The target is an RNA polymerase sigma-70 region 2 domain-containing protein from unclassified Mesorhizobium: MPFKDKDLLPGQCGDEHLLGALRIMARQYRGGSAKSAEKLVELTLETAIEEYGRRPADMSLFRWLRAIMQRHLN
The binder is a nanobody, a single antibody domain, and its starting sequence is: QVQLQESGGGLVQPGGSLRLSCAASGSTDSIFVMGWYRQAPGKQRELVAAILLSFFIKYADSVKGRFTISRDNAKNTVYLQMNSLKPEDTAVYYCTAGTYGGPGTYWGQGTQVTVSS

Residues are numbered sequentially along each chain as shown. Binding changes and structures alike are computer predictions; nothing here was tested in the lab.

The site on the target combines two surfaces. One is helical and largely greasy, with L18, L19, L45, A48, I49, L61 and W64, edged by the acids D15, E16, E46 and E50. The other is a loop running through Y52, G53, R55, P56 and A57. The binder meets them with three loops, CDR1, CDR2 and CDR3. In the starting model, F32 in CDR1 packs on L61 and W64. CDR2 lays L52, L53 and F56 over the helices, while K58 forms a salt bridge with E50. CDR3 reaches Y52, R55 and the D15 region. Each step below edits the best design so far, called the reference, and is compared with it.

The first step makes one edit in CDR2: S to D at position 54. Predicted binding is about level with the reference, which stays as it was. In the reference, S54 hydrogen-bonds to the target's D15. The new aspartate puts a negative charge near that acid, which should be unfavorable, yet the prediction shows no clear cost. S30 gains packing on P10, but whether that compensates is unclear.

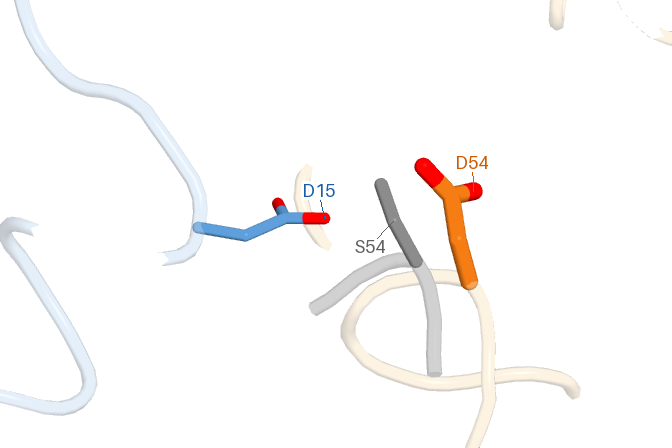
S to D at position 54 beside the target's D15, with the old side chain in gray, the new one in orange and the target in blue. Only one of the repeated predictions is pictured each time, with dashes for its possible hydrogen bonds; the text goes by what most predictions agree on, which may be fewer bonds.

The second step makes three edits: L to W at position 52, I to T at position 57 and P to Y at position 103. Together they rank worse, so the reference is kept. L52 had packed on A48 and I49, while I57 and P103 made only slight contact with I49 and A57. The model gives no reliable placement for the variant, so its new contacts cannot be read. Two of the edits add a large aromatic ring, and crowding is a possible reason, but the step cannot say which edit is responsible.

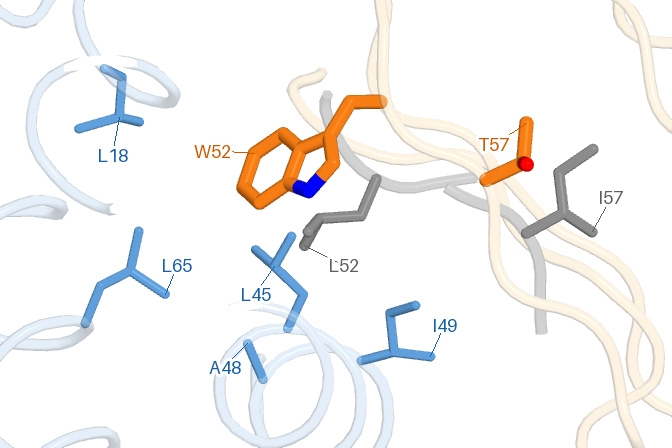
L to W at position 52 and I to T at position 57, near L18, L45, A48, I49 and L65 of the target.

The third step also makes three edits: G to N at position 35, G to L at position 98 and P to I at position 103. The set is predicted to weaken binding greatly, and the reference stands. Both glycines had lightly touched the target's Y52, and P103 had brushed A57. Again the variant lacks a dependable pose. All three side chains are bulkier than, or shaped differently from, those they replace, so a poor fit is a reasonable inference, though not one that can be pinned on a single position.

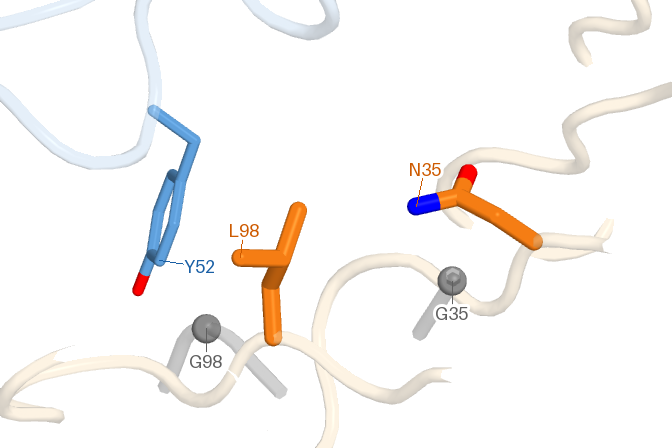
G to N at position 35 and G to L at position 98, near the target's Y52.

The fourth step combines S to N at position 54, G to K at position 98 and Y to K at position 100. It falls far behind in the prediction, and the reference is unchanged. The largest contact at stake is Y100, which packs on G14, L18 and L61 and hydrogen-bonds to D15 and to the backbone of G14 and D15. S54 also bonds to D15, while G98 only grazes Y52. With no trustworthy pose for the variant, the contacts do not explain the drop; a long lysine in place of a glycine may simply be hard to fit.

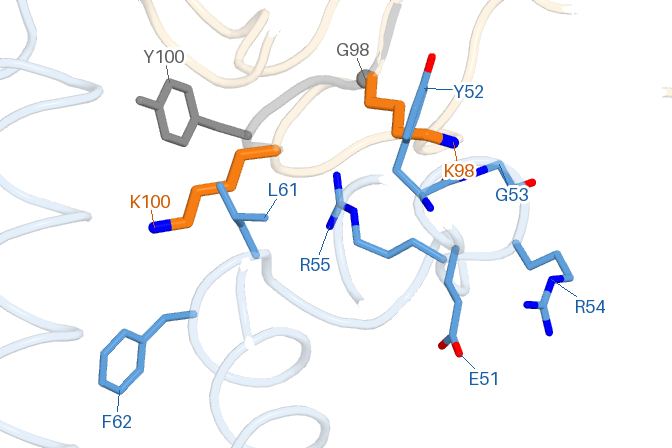
G to K at position 98 and Y to K at position 100, laid onto the earlier design's pose, near E51, Y52, G53, R54, R55, L61 and F62 of the target.

The next step is a single edit at the end of CDR2: K to I at position 58. Predicted binding is weaker, so lysine stays. K58 packs on I49 and E50 and forms a salt bridge with E50. Isoleucine still packs, now on E46 and I49, but the salt bridge is gone. The likely reason is that a purely greasy side chain offers nothing polar to the acids around it. A new backbone hydrogen bond from Y100 to R55 does not make up the difference.

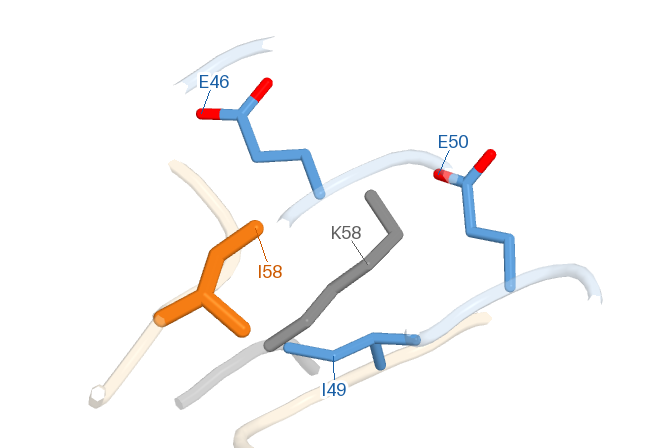
K to I at position 58, near E46, I49 and E50 of the target.

Next come three edits at once: L to I at position 52, Y to S at position 100 and P to G at position 103. This design comes out ahead in the prediction and becomes the new reference, carrying all three edits. The binder shifts on the target. I52 packs on L45 and I49, and S100 gives up the tyrosine's many contacts, keeping L61 and adding a backbone hydrogen bond to R55. G102 also gains a backbone bond to R55, F32 reaches L65 and F56 reaches E42. Some packing on Y52 and E50 is lost. Smaller side chains in CDR3 may let the loop sit closer to R55, but the three edits cannot be credited separately.

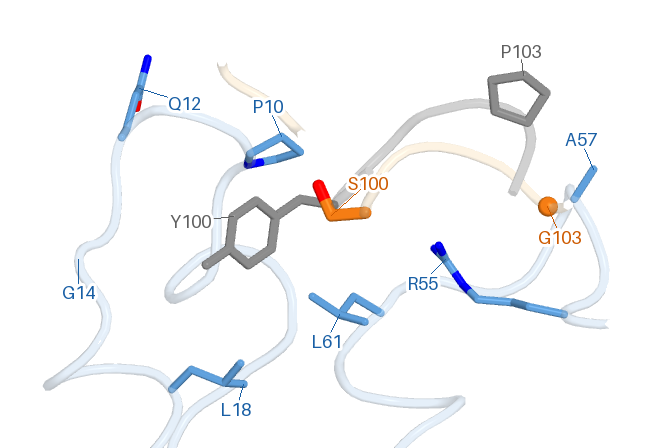
Y to S at position 100 and P to G at position 103, near P10, Q12, G14, L18, R55, A57 and L61 of the target.

The following step edits CDR1 alone: S to N at position 30. It ranks about the same as the reference, which is not replaced. S30 had only a slight contact with P10, and N30 has no steady contact with the target. L47, in the framework, gains packing on I49. Little was at stake at position 30, which fits the flat result.

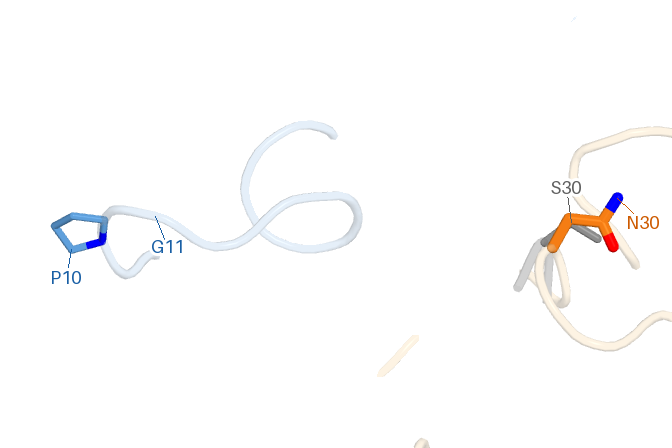
S to N at position 30, near P10 and G11 of the target.

S to N at position 30 now returns with two edits in CDR3: G to A at position 98 and T to A at position 105. The trio is predicted to strengthen binding, and all three edits pass into the new reference. A98 packs on Y52, where glycine only brushed it, and A105 keeps the packing that T105 had there. T96 also packs on Y52, and F32 exchanges L65 for W64. Since the asparagine alone made no clear difference, the gain probably involves one or both alanines, whose small greasy side chains suit the face of an aromatic ring.

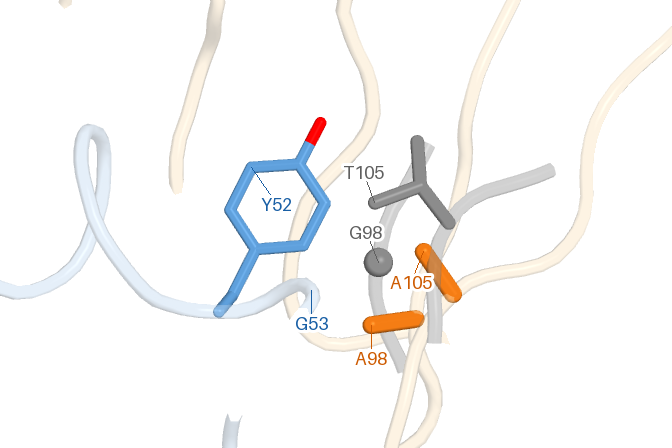
G to A at position 98 and T to A at position 105, near Y52 and G53 of the target.

A single CDR3 edit follows: G to L at position 103. Predicted binding is much weaker, and glycine is retained. G103 touches R55, P56 and A57 only lightly. L103 packs on A57, so the edit does win a contact of its own, but its neighbor G104 loses a backbone-to-backbone hydrogen bond with R55, and T96 loses its packing on Y52. The likely reason is size: the larger side chain appears to disturb the loop around it.

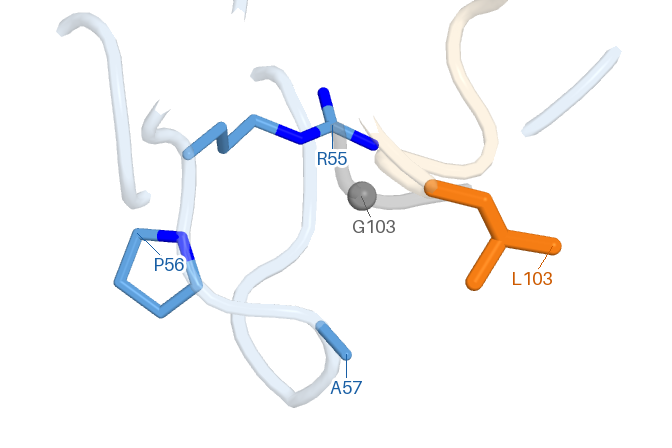
G to L at position 103, near R55, P56 and A57 of the target.

The adjacent residue is edited next: G to R at position 104. This ranks far worse, and the reference holds. G104 pairs with R55 backbone to backbone. R104 packs on A57 instead, and that pairing disappears, along with the backbone bond from S100 to R55 and the packing of F32 on L18. Glycine's lack of a side chain probably matters here, and placing a positive charge near R55 is unlikely to help.

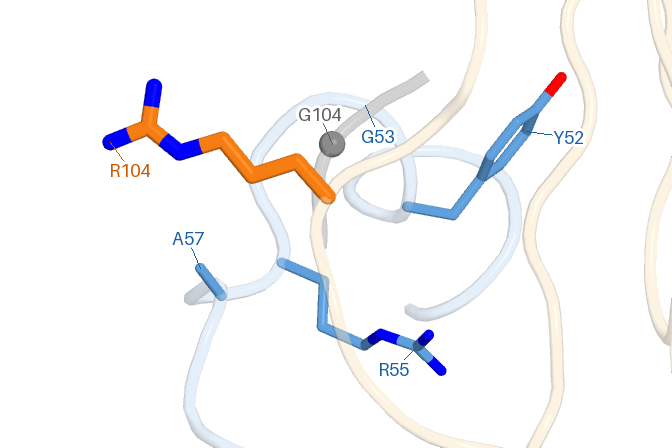
G to R at position 104, near Y52, G53, R55 and A57 of the target.

The same position is then given a smaller, uncharged side chain: G to N at position 104. The design again drops far behind in the prediction, and glycine remains. N104 makes only slight contact with G53 and R55, without the backbone pairing. G102 loses its backbone bond to R55 too, while S100 gains one with the backbone of L61. As charge is absent this time, the shared problem with arginine is more likely the presence of any sizeable side chain.

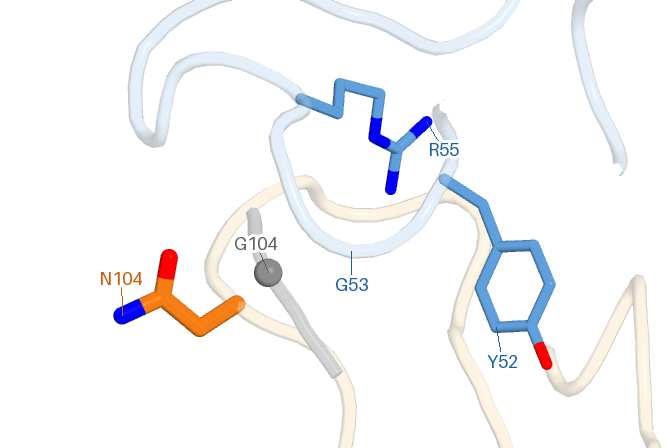
G to N at position 104, near Y52, G53 and R55 of the target.

Attention returns to CDR2 with K to Y at position 58. There is no clear change in predicted binding, so lysine is kept. Y58 still packs on I49 but loses the salt bridge with E50. F55 gains packing on E16, and F32 loses L18. Unlike isoleucine, tyrosine has a polar hydroxyl as well as a greasy ring, which may be why it is better tolerated among the acids.

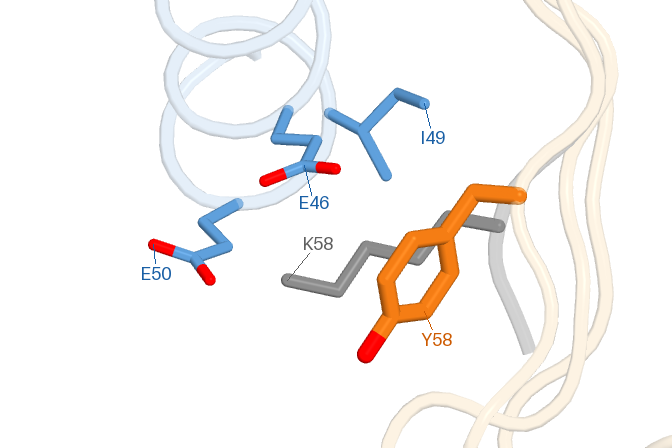
K to Y at position 58, near E46, I49 and E50 of the target.

Another CDR3 glycine is edited: G to R at position 101. Predicted binding barely moves, and the reference stays. Both G101 and R101 make only slight contact with the target's R55. An arginine facing another arginine could repel it, but with so little contact the effect appears small.

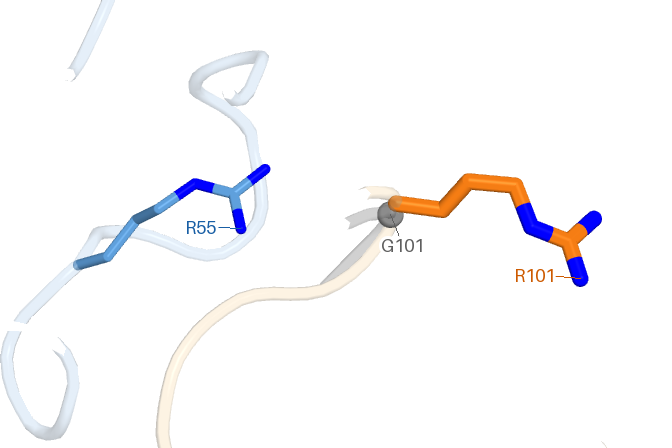
G to R at position 101, near the target's R55.

The next step is in CDR2: I to D at position 57. It ranks better, and the aspartate is carried into a new reference. I57 had barely met I49, and D57 has no steady contact at all. The changes appear around it: I52 packs on A48, L53 on L19 and S54 on D15, while F32 loses L18. The greasy side chain was doing little, so it could be spared, but the contacts do not show how aspartate brings about the neighboring gains.

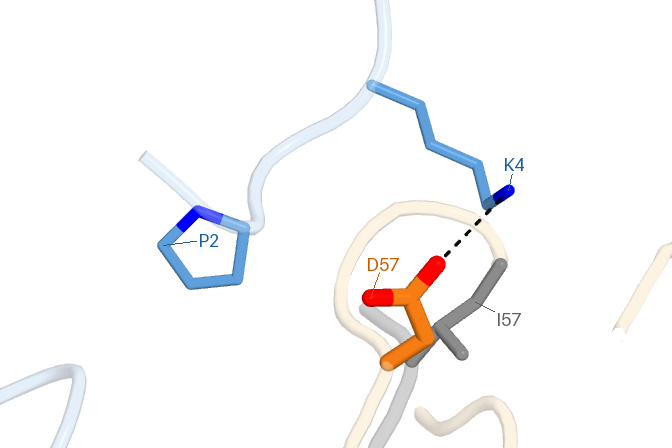
I to D at position 57, near P2 and K4 of the target.

Three CDR3 edits are then made together: A to I at position 97, A to S at position 98 and G to R at position 102. Predicted binding is far weaker, and none is kept. Oddly, the edited residues hold their own contacts: I97 grazes Y52, S98 packs on it, and R102 keeps its backbone bond to R55. The losses lie elsewhere, with L47 leaving I49, I52 leaving A48 and L53 leaving L19. Added bulk at 97 and 102 may push the binder out of place, but the edits were not separated.

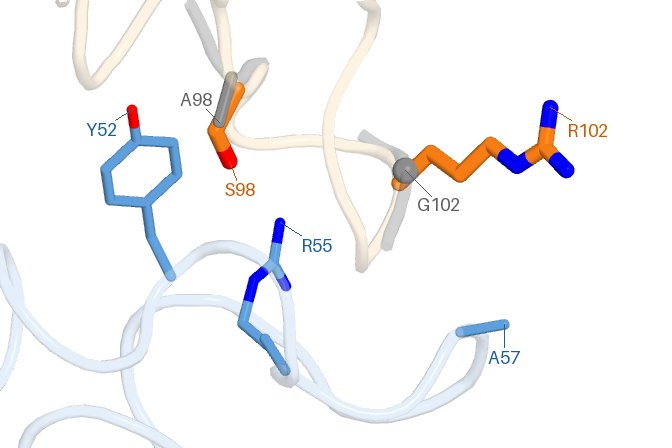
A to S at position 98 and G to R at position 102, near Y52, R55 and A57 of the target.

In CDR1, the next edit is F to R at position 32. It comes out behind in the prediction, and phenylalanine stays. R32 does find partners: a salt bridge with D15, a hydrogen bond to the backbone of G11, and packing on G14 and L61. But it gives up W64, and S100 loses both its packing on L61 and its backbone bond to R55. The likely reason is that a charged chain is a poor substitute for an aromatic ring against the greasy L61 and W64 surface.

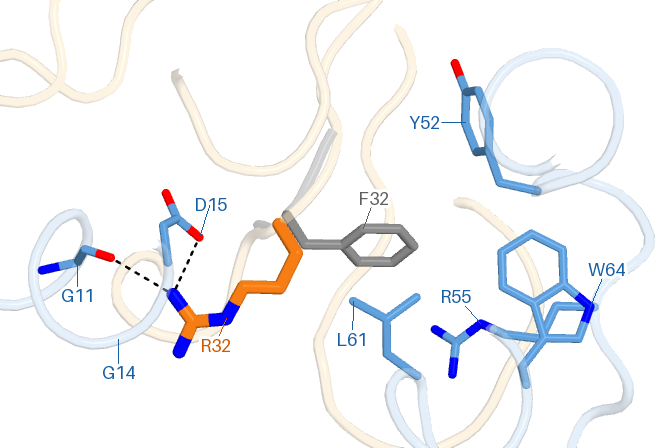
F to R at position 32, near G11, G14, D15, Y52, R55, L61 and W64 of the target.

The overall best is therefore the reference set by I to D at position 57. It differs from the start by N30, I52, D57, A98, S100, G103 and A105, and its predicted binding is far stronger: QVQLQESGGGLVQPGGSLRLSCAASGSTDNIFVMGWYRQAPGKQRELVAAIILSFFDKYADSVKGRFTISRDNAKNTVYLQMNSLKPEDTAVYYCTAATSGGGGAYWGQGTQVTVSS

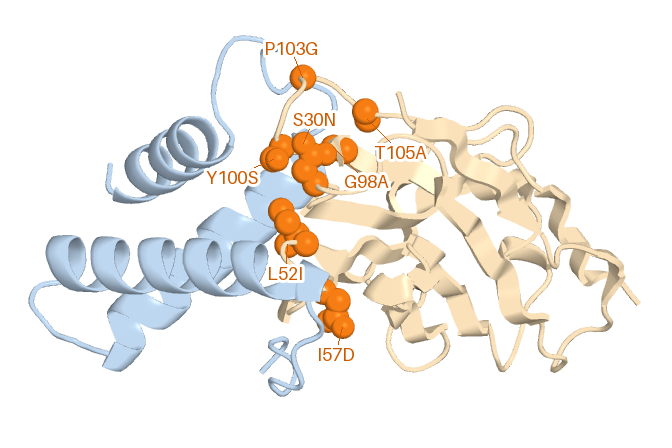
The whole final complex, with the target in pale blue, the binder in pale orange and the side chains that differ from the start shown as orange spheres.

What do the predictions favor against this target? On the helices, they favor greasy side chains: an aromatic at 32 for L61 and W64, and I52, L53 and F56 over L18, L19, L45, A48 and I49. Near the acidic edge, position 58 does best with a side chain that has something polar to offer; lysine pairs with E50, tyrosine is about as good, and isoleucine is worse. S54 bonds to D15, though aspartate there is tolerated. Position 57 favors aspartate over isoleucine, for reasons the contacts leave open.

Around Y52 and R55, CDR3 seems to want small residues. Alanines at 98 and 105 came in with a gain, while leucine or lysine at 98 appeared only in sets that failed, so the case for 98 is suggestive. Serine at 100 and glycine at 103 arrived together, but leucine at 103 was harmful by itself. The clearest rule is glycine at 104, where both arginine and asparagine cost a great deal and the backbone pairing with R55 was lost. Position 101 is more forgiving. The main thing to avoid is bulk at 103 and 104, even when it wins a new contact of its own.